The target is a cytoplasmic protein from Gammaproteobacteria, possibly just one domain of it. The site is mostly a surface of beta strands and adjoining loops, mixing hydrophobic side chains with acidic ones.

Target sequence: MSWTLEDLQALIDSRRGWEVDSVDSGTLIINNSEDSLIAYLTVSEQQIVVESILFPEQNVHDVDALNREILQTHKLIPLTNIGVNRVDEVNYYVAYGALSSQAKDKSIIIEIATLFRNAETFIDMYNHHLAY

Starting binder, a nanobody: QVQLQESGGGLVQAGGSLRLSCAASGTKIRYLAFGWYRQAPGKERELVAGIYAYDVTNYADSVKSRFTISRDNAKNTVYLQMNSLKPEDTAVYYCAAVYFLENEWAYWGQGTQVTVSS

A model of the two together, with the target as the first chain:
């Protein structure tokens, strides 16, 4: 059974600590009240993707060194990956996870909760590459 | 649906200041990146200033140190403070926005005219 955005919103809205907004583009925005992190959830025919922004590329001292370390280490953190998104002229490192569009509801909730926890873990892991 | 409404344009003498506002409705501005664009007659639309996640900002070289982009999440509004205005700043100024997962500006205001007289 494939998830609709409406059914996903209802599922996620039932959870304490999360506030969900839907937007015109078919994305759900999930606010984690505990730490003010935001996750963006999209659904396609094949998958559900959930993403959170970690930090902007401009805060990274040596992008090549960080990217090499990420490729060597991010797979050690279960259920969440790292990529780069571009918003206009600004690149951001993002934490993301992907599930089958037919995933069970418990798996979706676990993925979202794990994403929020792992985003903090990734920031801590790579903090020595960040310049303030 | 997301709607953007600019205000604050007008006629000003060179050396003067204006503050443009972009009021957003239909969403929370904390979910969005914002840009101020301008277009003078016969010219291409150009990015003047952008504000992104973690309040990362960028500016066109022609306006650096003179213009400041900012946002007020409580008022759901983005601002462009324009100081030391020059006749070359004369243009229609547009507010643009995009959700952070999305790569291209999706929402645009109708624009506000700024005219700087010499």
């Amino acid at each position: 059974m494939s998830w609709t955005l409406e059914d996903l919103q209802a599922l996620i809205d039932s959870r304490r600590g999360w506030e969900v907004d839907s937007v015109d583009s078919g994305t759900l925005i999930i606010n984690n009240s505990e730490d003010s992190l935001i996750a963006y959830l999209t659904v396609s025919e094949q998958q559900i993707v959930v993403e959170s922004i970690l930090f902007p590329e401009q805060n990274v001292h040596d992008v090549d060194a960080l990217n090499r370390e990420i490729l060597q280490t991010h797979k050690l953190i279960p259920l969440t990956n790292i990529g780069v998104n571009r918003v206009d002229e600004v690149n951001y490192y993002v934490a993301y996870g992907a599930l089958s569009s037919q995933a069970k509801d418990k798996s979706i909730i676990i993925e979202i909760a794990t994403l929020f926890r792992n985003a903090e873990t990734f920031i801590d892991m790579y903090n020595h590459h960040l310049a303030y | 649906q997301v709607q953007l409404q600019e205000s604050g344009g007008g006629l000003v003498q060179a050396g003067g200041s204006l503050r443009l506002s972009c009021a957003a409705s239909g969403t929370k501005i904390r979910y969005l990146a914002f840009g101020w664009y301008r277009q003078a007659p016969g010219k291409e639309r150009e990015l003047v200033a952008g504000i992104y996640a973690y309040d990362v900002t960028n500016y066109a070289d022609s306006v650096k140190s003179r213009f400041t982009i900012s946002r007020d999440n409580a008022k759901n509004t983005v601002y462009l403070q324009m100081n030391s205005l020059k006749p070359e700043d004369t243009a229609v100024y547009y507010c643009a926005a995009v959700y952070f997962l999305e790569n291209e500006w999706a929402y645009w205001g109708q624009g506000t005219q700024v005219t700087v007289s010499s």

All structures and binding effects here are model predictions, not experimental findings. Numbering runs sequentially along each chain, not by an antibody scheme. Every mutation is in the binder, and each mutant is compared with the baseline, the best design so far.

Q: In CDR3, Leu101 rests against target Tyr40 and Glu51, Glu102 hydrogen-bonds to target Ser25, and Asn103 grazes the target. Would glutamate in place of Leu101, histidine in place of Glu102 and aspartate in place of Asn103 disrupt binding?

A: No, predicted binding looks undisturbed, and the baseline stays. Glu101 hydrogen-bonds to target Thr27, His102 makes only glancing contact, and Asp103 forms a backbone hydrogen bond with target Asp88. Gains and losses may cancel.

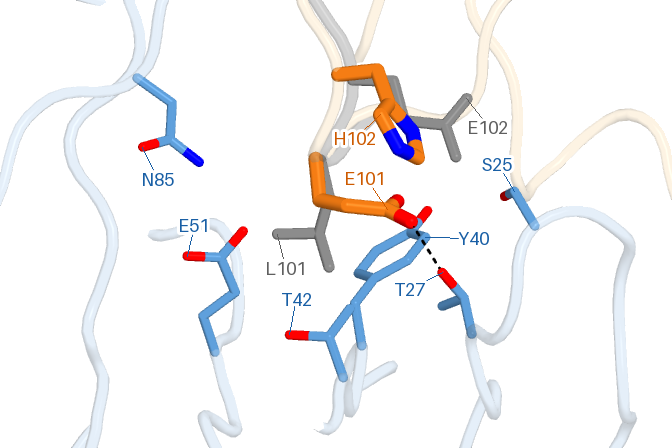
Glutamate at 101 and histidine at 102 near target Ser25, Thr27 and Tyr40, with old side chains gray, new ones orange and target residues blue. Throughout, dashed lines are the polar contacts of just the one model drawn; a bond that most other predictions lack is treated as absent in the text.

Q: In CDR2, Ala53 lies against target Tyr92 and Val56 against target Pro56 and Gln58; in CDR3, Tyr107 brushes target Asp24. Do aspartate in place of Ala53, alanine in place of Val56 and asparagine in place of Tyr107 make the binder stick better?

A: No, they make predicted binding worse, and the mutant cannot be placed reliably. Adding charge beside an aromatic ring while trimming hydrophobic contact may be costly.

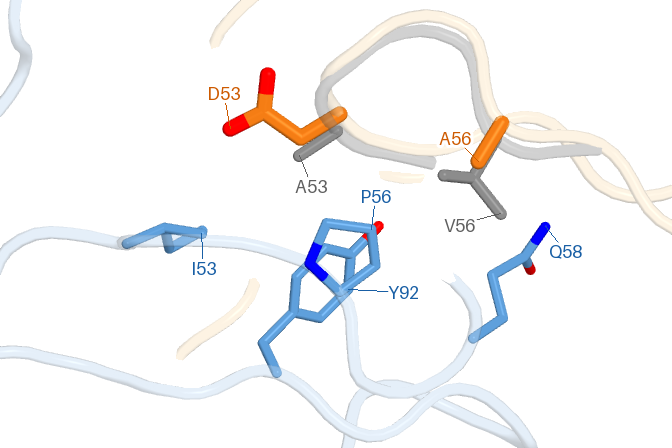
Aspartate at 53 and alanine at 56, laid onto the baseline pose near target Pro56, Gln58 and Tyr92.

Q: Thr27 of CDR1 skims target Val23, Phe100 sits against target Tyr40, Ile53 and Val87, and Trp105 hydrogen-bonds to target Asp88. Do phenylalanine in place of Thr27, leucine in place of Phe100 and asparagine in place of Trp105 hold the target more firmly?

A: No, far less firmly, by prediction. No dependable pose emerges. Losing two contacting rings could be responsible, though no mutation is isolated.

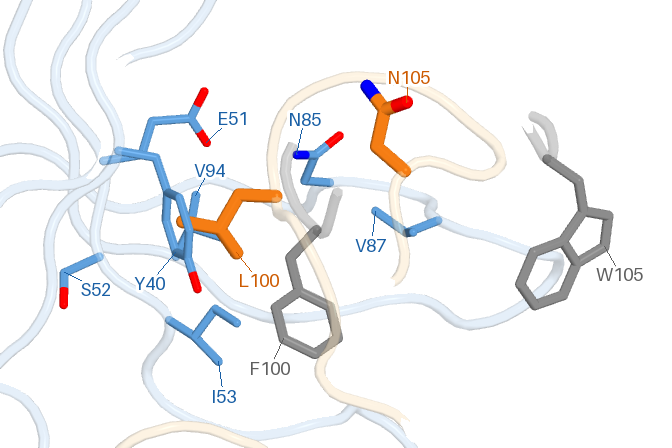
Leucine at 100 and asparagine at 105, with target Tyr40, Ile53 and Val87.

Q: Tyr31 of CDR1 hydrogen-bonds to target Asp21 and Asn31 and covers target Ile29 and Ile38. Tyr54 bonds to the target backbone at Ile53 and Leu54, and Leu101 meets target Tyr40. What are lysine in place of Tyr31, phenylalanine in place of Tyr54 and phenylalanine in place of Leu101 likely to do?

A: Likely diminish binding greatly, with the predicted placement uncertain. Two hydrogen-bonding hydroxyls disappear, and the larger residue at 101 may also crowd its site.

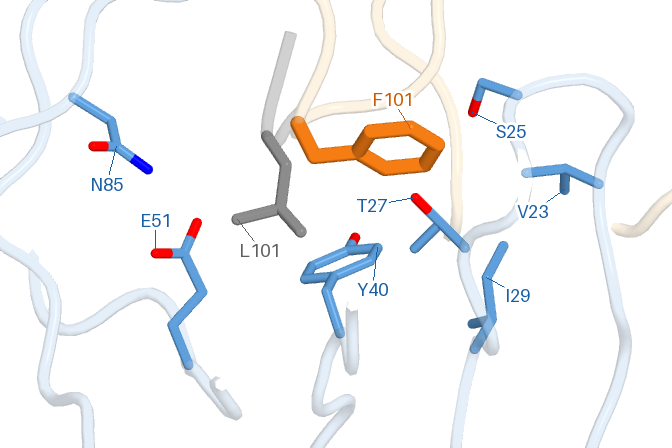
Phenylalanine at 101, with target Thr27, Tyr40 and Glu51.

Q: Tyr52 contacts target Asp88, Val90 and Tyr92; Tyr54 touches target Leu54; Val98 grazes target Val87; and Phe100 meets target Tyr40, Ile53 and Val87. What happens with glycine in place of Tyr52, tryptophan in place of Tyr54, lysine in place of Val98 and proline in place of Phe100?

A: Predicted binding improves, and this mutant becomes the baseline. Trp54 keeps a hydrogen bond to the target's Leu54 backbone and spreads over its Phe55 and Pro56. Lys98 forms a salt bridge with target Asp88, which Gly52 no longer reaches, and Pro100 retains target Tyr40 and Ile53. The broader ring and new charge pair plausibly outweigh polar contacts lost in CDR1, but the four mutations share the credit.

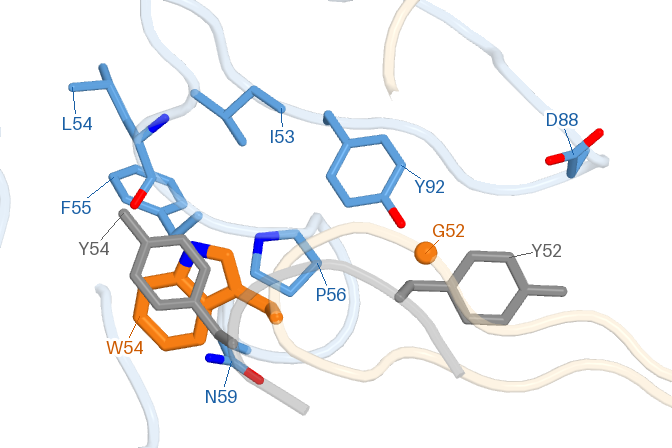
Tryptophan at 54 and glycine at 52, with target Leu54, Phe55, Pro56 and Tyr92.

Q: Gly26 in CDR1 has no steady contact with the target. Any binding benefit from alanine in place of Gly26?

A: None; it is a predicted liability. Alanine makes no steady contact either, yet the pose shifts. Despite gains elsewhere, binder Arg30 loses target Asn31 and Ile38, and binder Tyr31 loses target Ile29. Glycine may permit a loop shape that alanine resists.

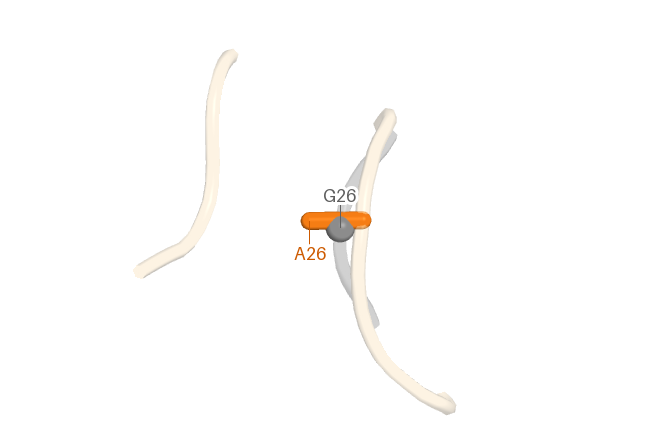
Alanine at 26, with the old binder laid onto the new pose and no target residue near enough to draw.

Q: Arg30 hydrogen-bonds to target Asn31 and Ser36, Tyr99 lies over target Thr27, Ile29 and Tyr40, and Asn103 and Tyr107 touch only lightly. Would lysine in place of Arg30, glutamine in place of Tyr99, isoleucine in place of Asn103 and asparagine in place of Tyr107 disrupt binding?

A: Yes, predicted binding is severely disrupted, leaving no trustworthy pose. Lysine offers fewer hydrogen-bond donors than arginine, and glutamine may suit the hydrophobic patch poorly.

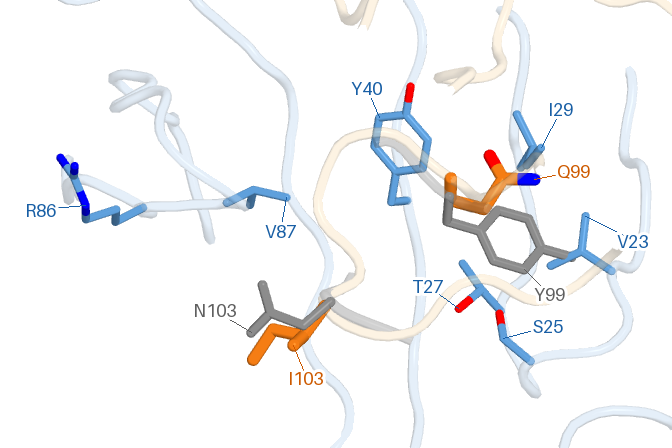
Glutamine at 99 and isoleucine at 103, with target Ile29, Tyr40 and Val87.

Q: Gly52 just brushes target Tyr92. Does tryptophan in place of Gly52 make the binder stick better?

A: No, it makes predicted binding worse. Trp52 hydrogen-bonds to target Asp88, but binder Ala53 loses target Ile53. The bulk may push its neighbor out of position.

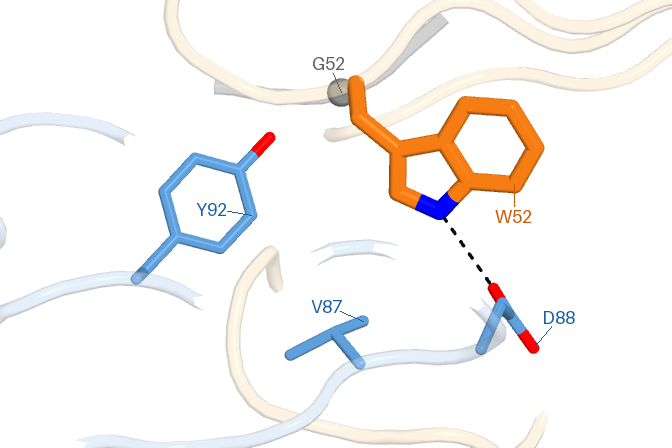
Tryptophan at 52, with target Val87, Asp88 and Tyr92.

Q: Tyr99 hydrogen-bonds to the backbone of target Thr27 and lies against target Ile29 and Tyr40. Does phenylalanine in place of Tyr99 hold the target more firmly?

A: Yes, more firmly in the model, giving a new baseline. The hydrogen bond goes, but the ring keeps its packing and adds target Val23, while binder Tyr31 regains its bond to target Asp21. This patch seems to prefer a nonpolar side chain.

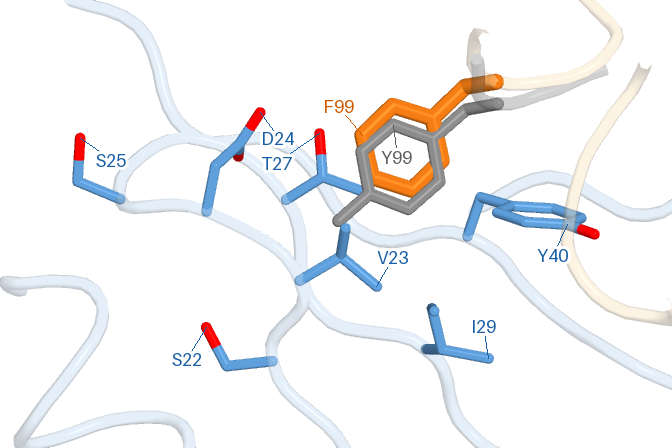
Phenylalanine at 99, with target Val23, Thr27, Ile29 and Tyr40.

Q: With Phe99 installed, Gly52 still only skims target Tyr92. What is tryptophan in place of Gly52 likely to do now?

A: Likely diminish binding again. Trp52 leans on target Asp88 without the hydrogen bond, and binder Ala53 again loses target Ile53, which supports the idea of crowding.

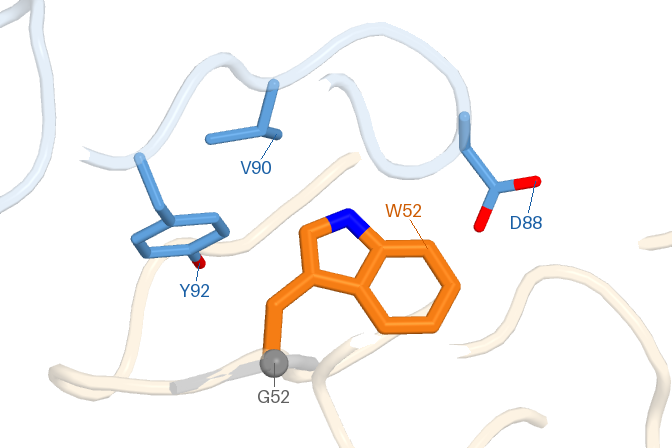
Tryptophan at 52, with target Asp88, Val90 and Tyr92.

Q: Trp54 covers target Leu54 through Pro56 and Tyr132, Lys98 pairs with target Asp88, and Phe99 and Pro100 flank target Tyr40. What happens with tyrosine in place of Trp54, valine in place of Lys98, tyrosine in place of Phe99 and valine in place of Pro100?

A: Predicted binding deteriorates sharply, and the pose is unresolved. Undoing three earlier mutations, including the one behind the salt bridge, probably hurts, but Val100 may contribute.

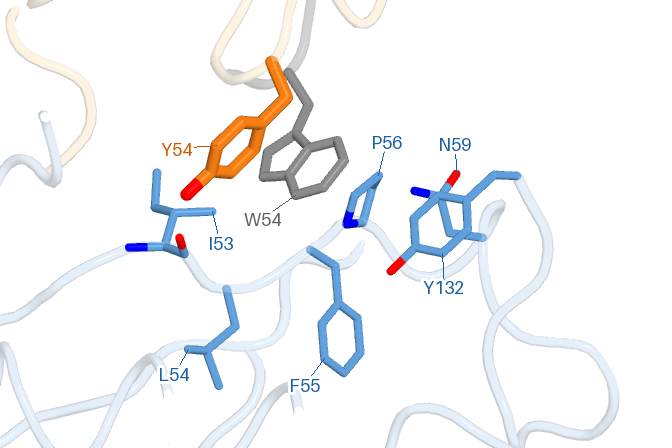
Tyrosine at 54, laid onto the baseline pose near target Leu54, Phe55, Pro56 and Tyr132.

Q: Arg30 bonds to target Asn31 and Ser36, Lys98 pairs with target Asp88, Pro100 touches target Tyr40 and Ile53, and Asn103 grazes target Val87. Any benefit from leucine in place of Arg30, isoleucine in place of Lys98, leucine in place of Pro100 and isoleucine in place of Asn103?

A: None; together they are a large predicted liability, with no reliable placement. These hydrophobic side chains cannot supply the hydrogen bonds or salt bridge, a plausible cause.

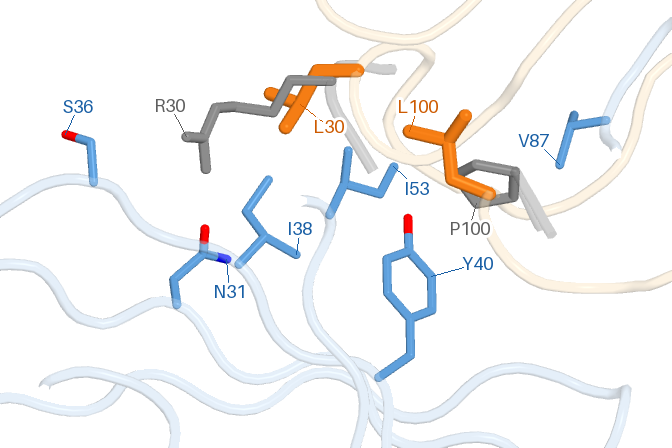
Leucines at 30 and 100, with target Asn31, Ser36, Tyr40 and Ile53.

Q: Phe99 covers target Val23, Thr27, Ile29 and Tyr40, Glu102 now only brushes target Val87, and Ala106 has no steady partner. Would isoleucine in place of Phe99, tyrosine in place of Glu102 and leucine in place of Ala106 disrupt binding?

A: No, they enhance predicted binding, and all three join the baseline. Ile99 keeps the same four partners, Tyr102 hydrogen-bonds to target Glu51, and Leu106 reaches target Ser25. Removing a negative charge near an acidic surface may also help, though the effects cannot be separated.

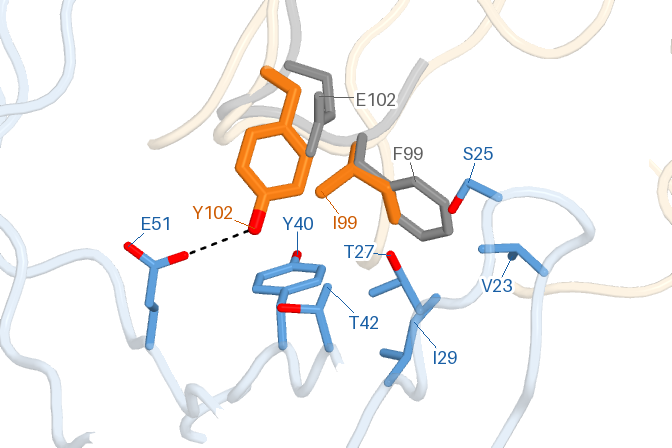
Isoleucine at 99 and tyrosine at 102, with target Val23, Ile29, Tyr40 and Glu51.

Q: Tyr31 now rests on target Ile29, Asn31 and Ile38, and its backbone bonds to target Tyr40. Does arginine in place of Tyr31 make the binder stick better?

A: No, it makes predicted binding worse. Arg31 keeps those contacts and adds salt bridges to target Glu19 and Asp21, while binder Leu101 and Asn103 each lose a hydrogen bond. Exposed charge pairs may not repay the loss of a rigid ring.

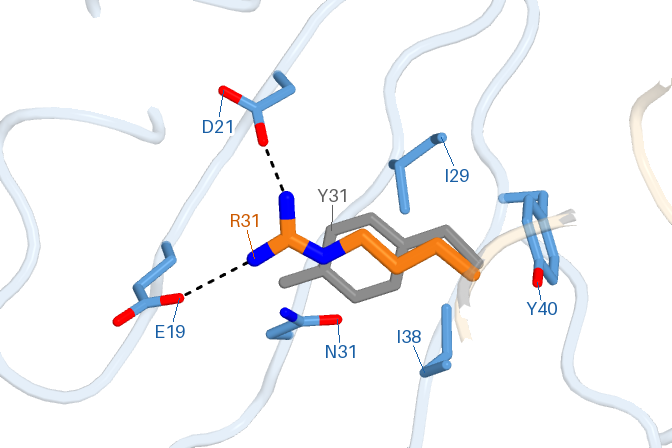
Arginine at 31, with target Glu19, Asp21, Ile29 and Ile38.

Q: Starting from the same Tyr31 contacts, does isoleucine in place of Tyr31 hold the target more firmly?

A: No, the predicted hold is far weaker. Ile31 trades target Asn31 for Asp21 and keeps the rest. That small change hardly explains the drop, though the site may prefer a flat ring with a polar tip.

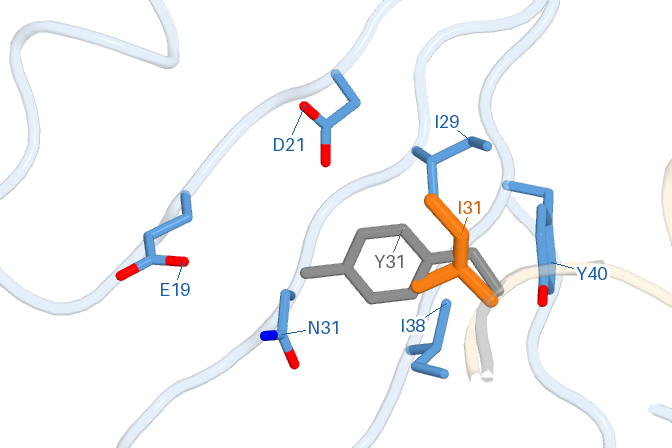
Isoleucine at 31, with target Asp21, Ile29, Asn31 and Ile38.

Q: Tyr102 hydrogen-bonds to target Glu51. What is tryptophan in place of Tyr102 likely to do?

A: Likely nothing, so tyrosine stays. Trp102 gives up the hydrogen bond and settles against target Thr42, apparently an even exchange.

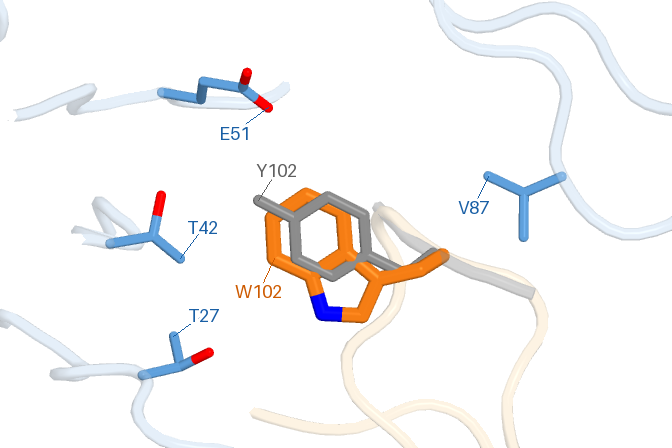
Tryptophan at 102, with target Thr42 and Glu51.

The best design carries Gly52, Trp54, Lys98, Ile99, Pro100, Tyr102 and Leu106. It is predicted to bind far better than the starting nanobody, with a confidently modelled interface.

Final sequence: QVQLQESGGGLVQAGGSLRLSCAASGTKIRYLAFGWYRQAPGKERELVAGIGAWDVTNYADSVKSRFTISRDNAKNTVYLQMNSLKPEDTAVYYCAAKIPLYNEWLYWGQGTQVTVSS

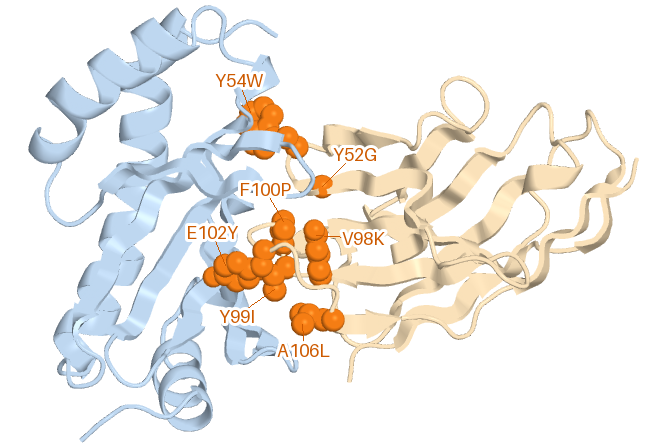
The final complex, with the target pale blue, the binder pale orange and side chains that differ from the start as orange spheres.

For this target, the predictions favor a nonpolar side chain at binder position 99, over target Val23, Ile29 and Tyr40, and tyrosine at 31, against target Ile29 and Ile38. With evidence only from combined mutations, they also favor tryptophan at 54 along target Leu54 to Pro56, lysine at 98 facing target Asp88, proline at 100, leucine at 106 and a retained Arg30 to hydrogen-bond with target Asn31 and Ser36. Position 102 accepts tyrosine or tryptophan.

They disfavor alanine at 26, tryptophan at 52, arginine or isoleucine at 31, and stripping out several polar anchors at once. An added salt bridge or hydrogen bond does not by itself ensure better predicted binding, so check what the neighboring residues give up.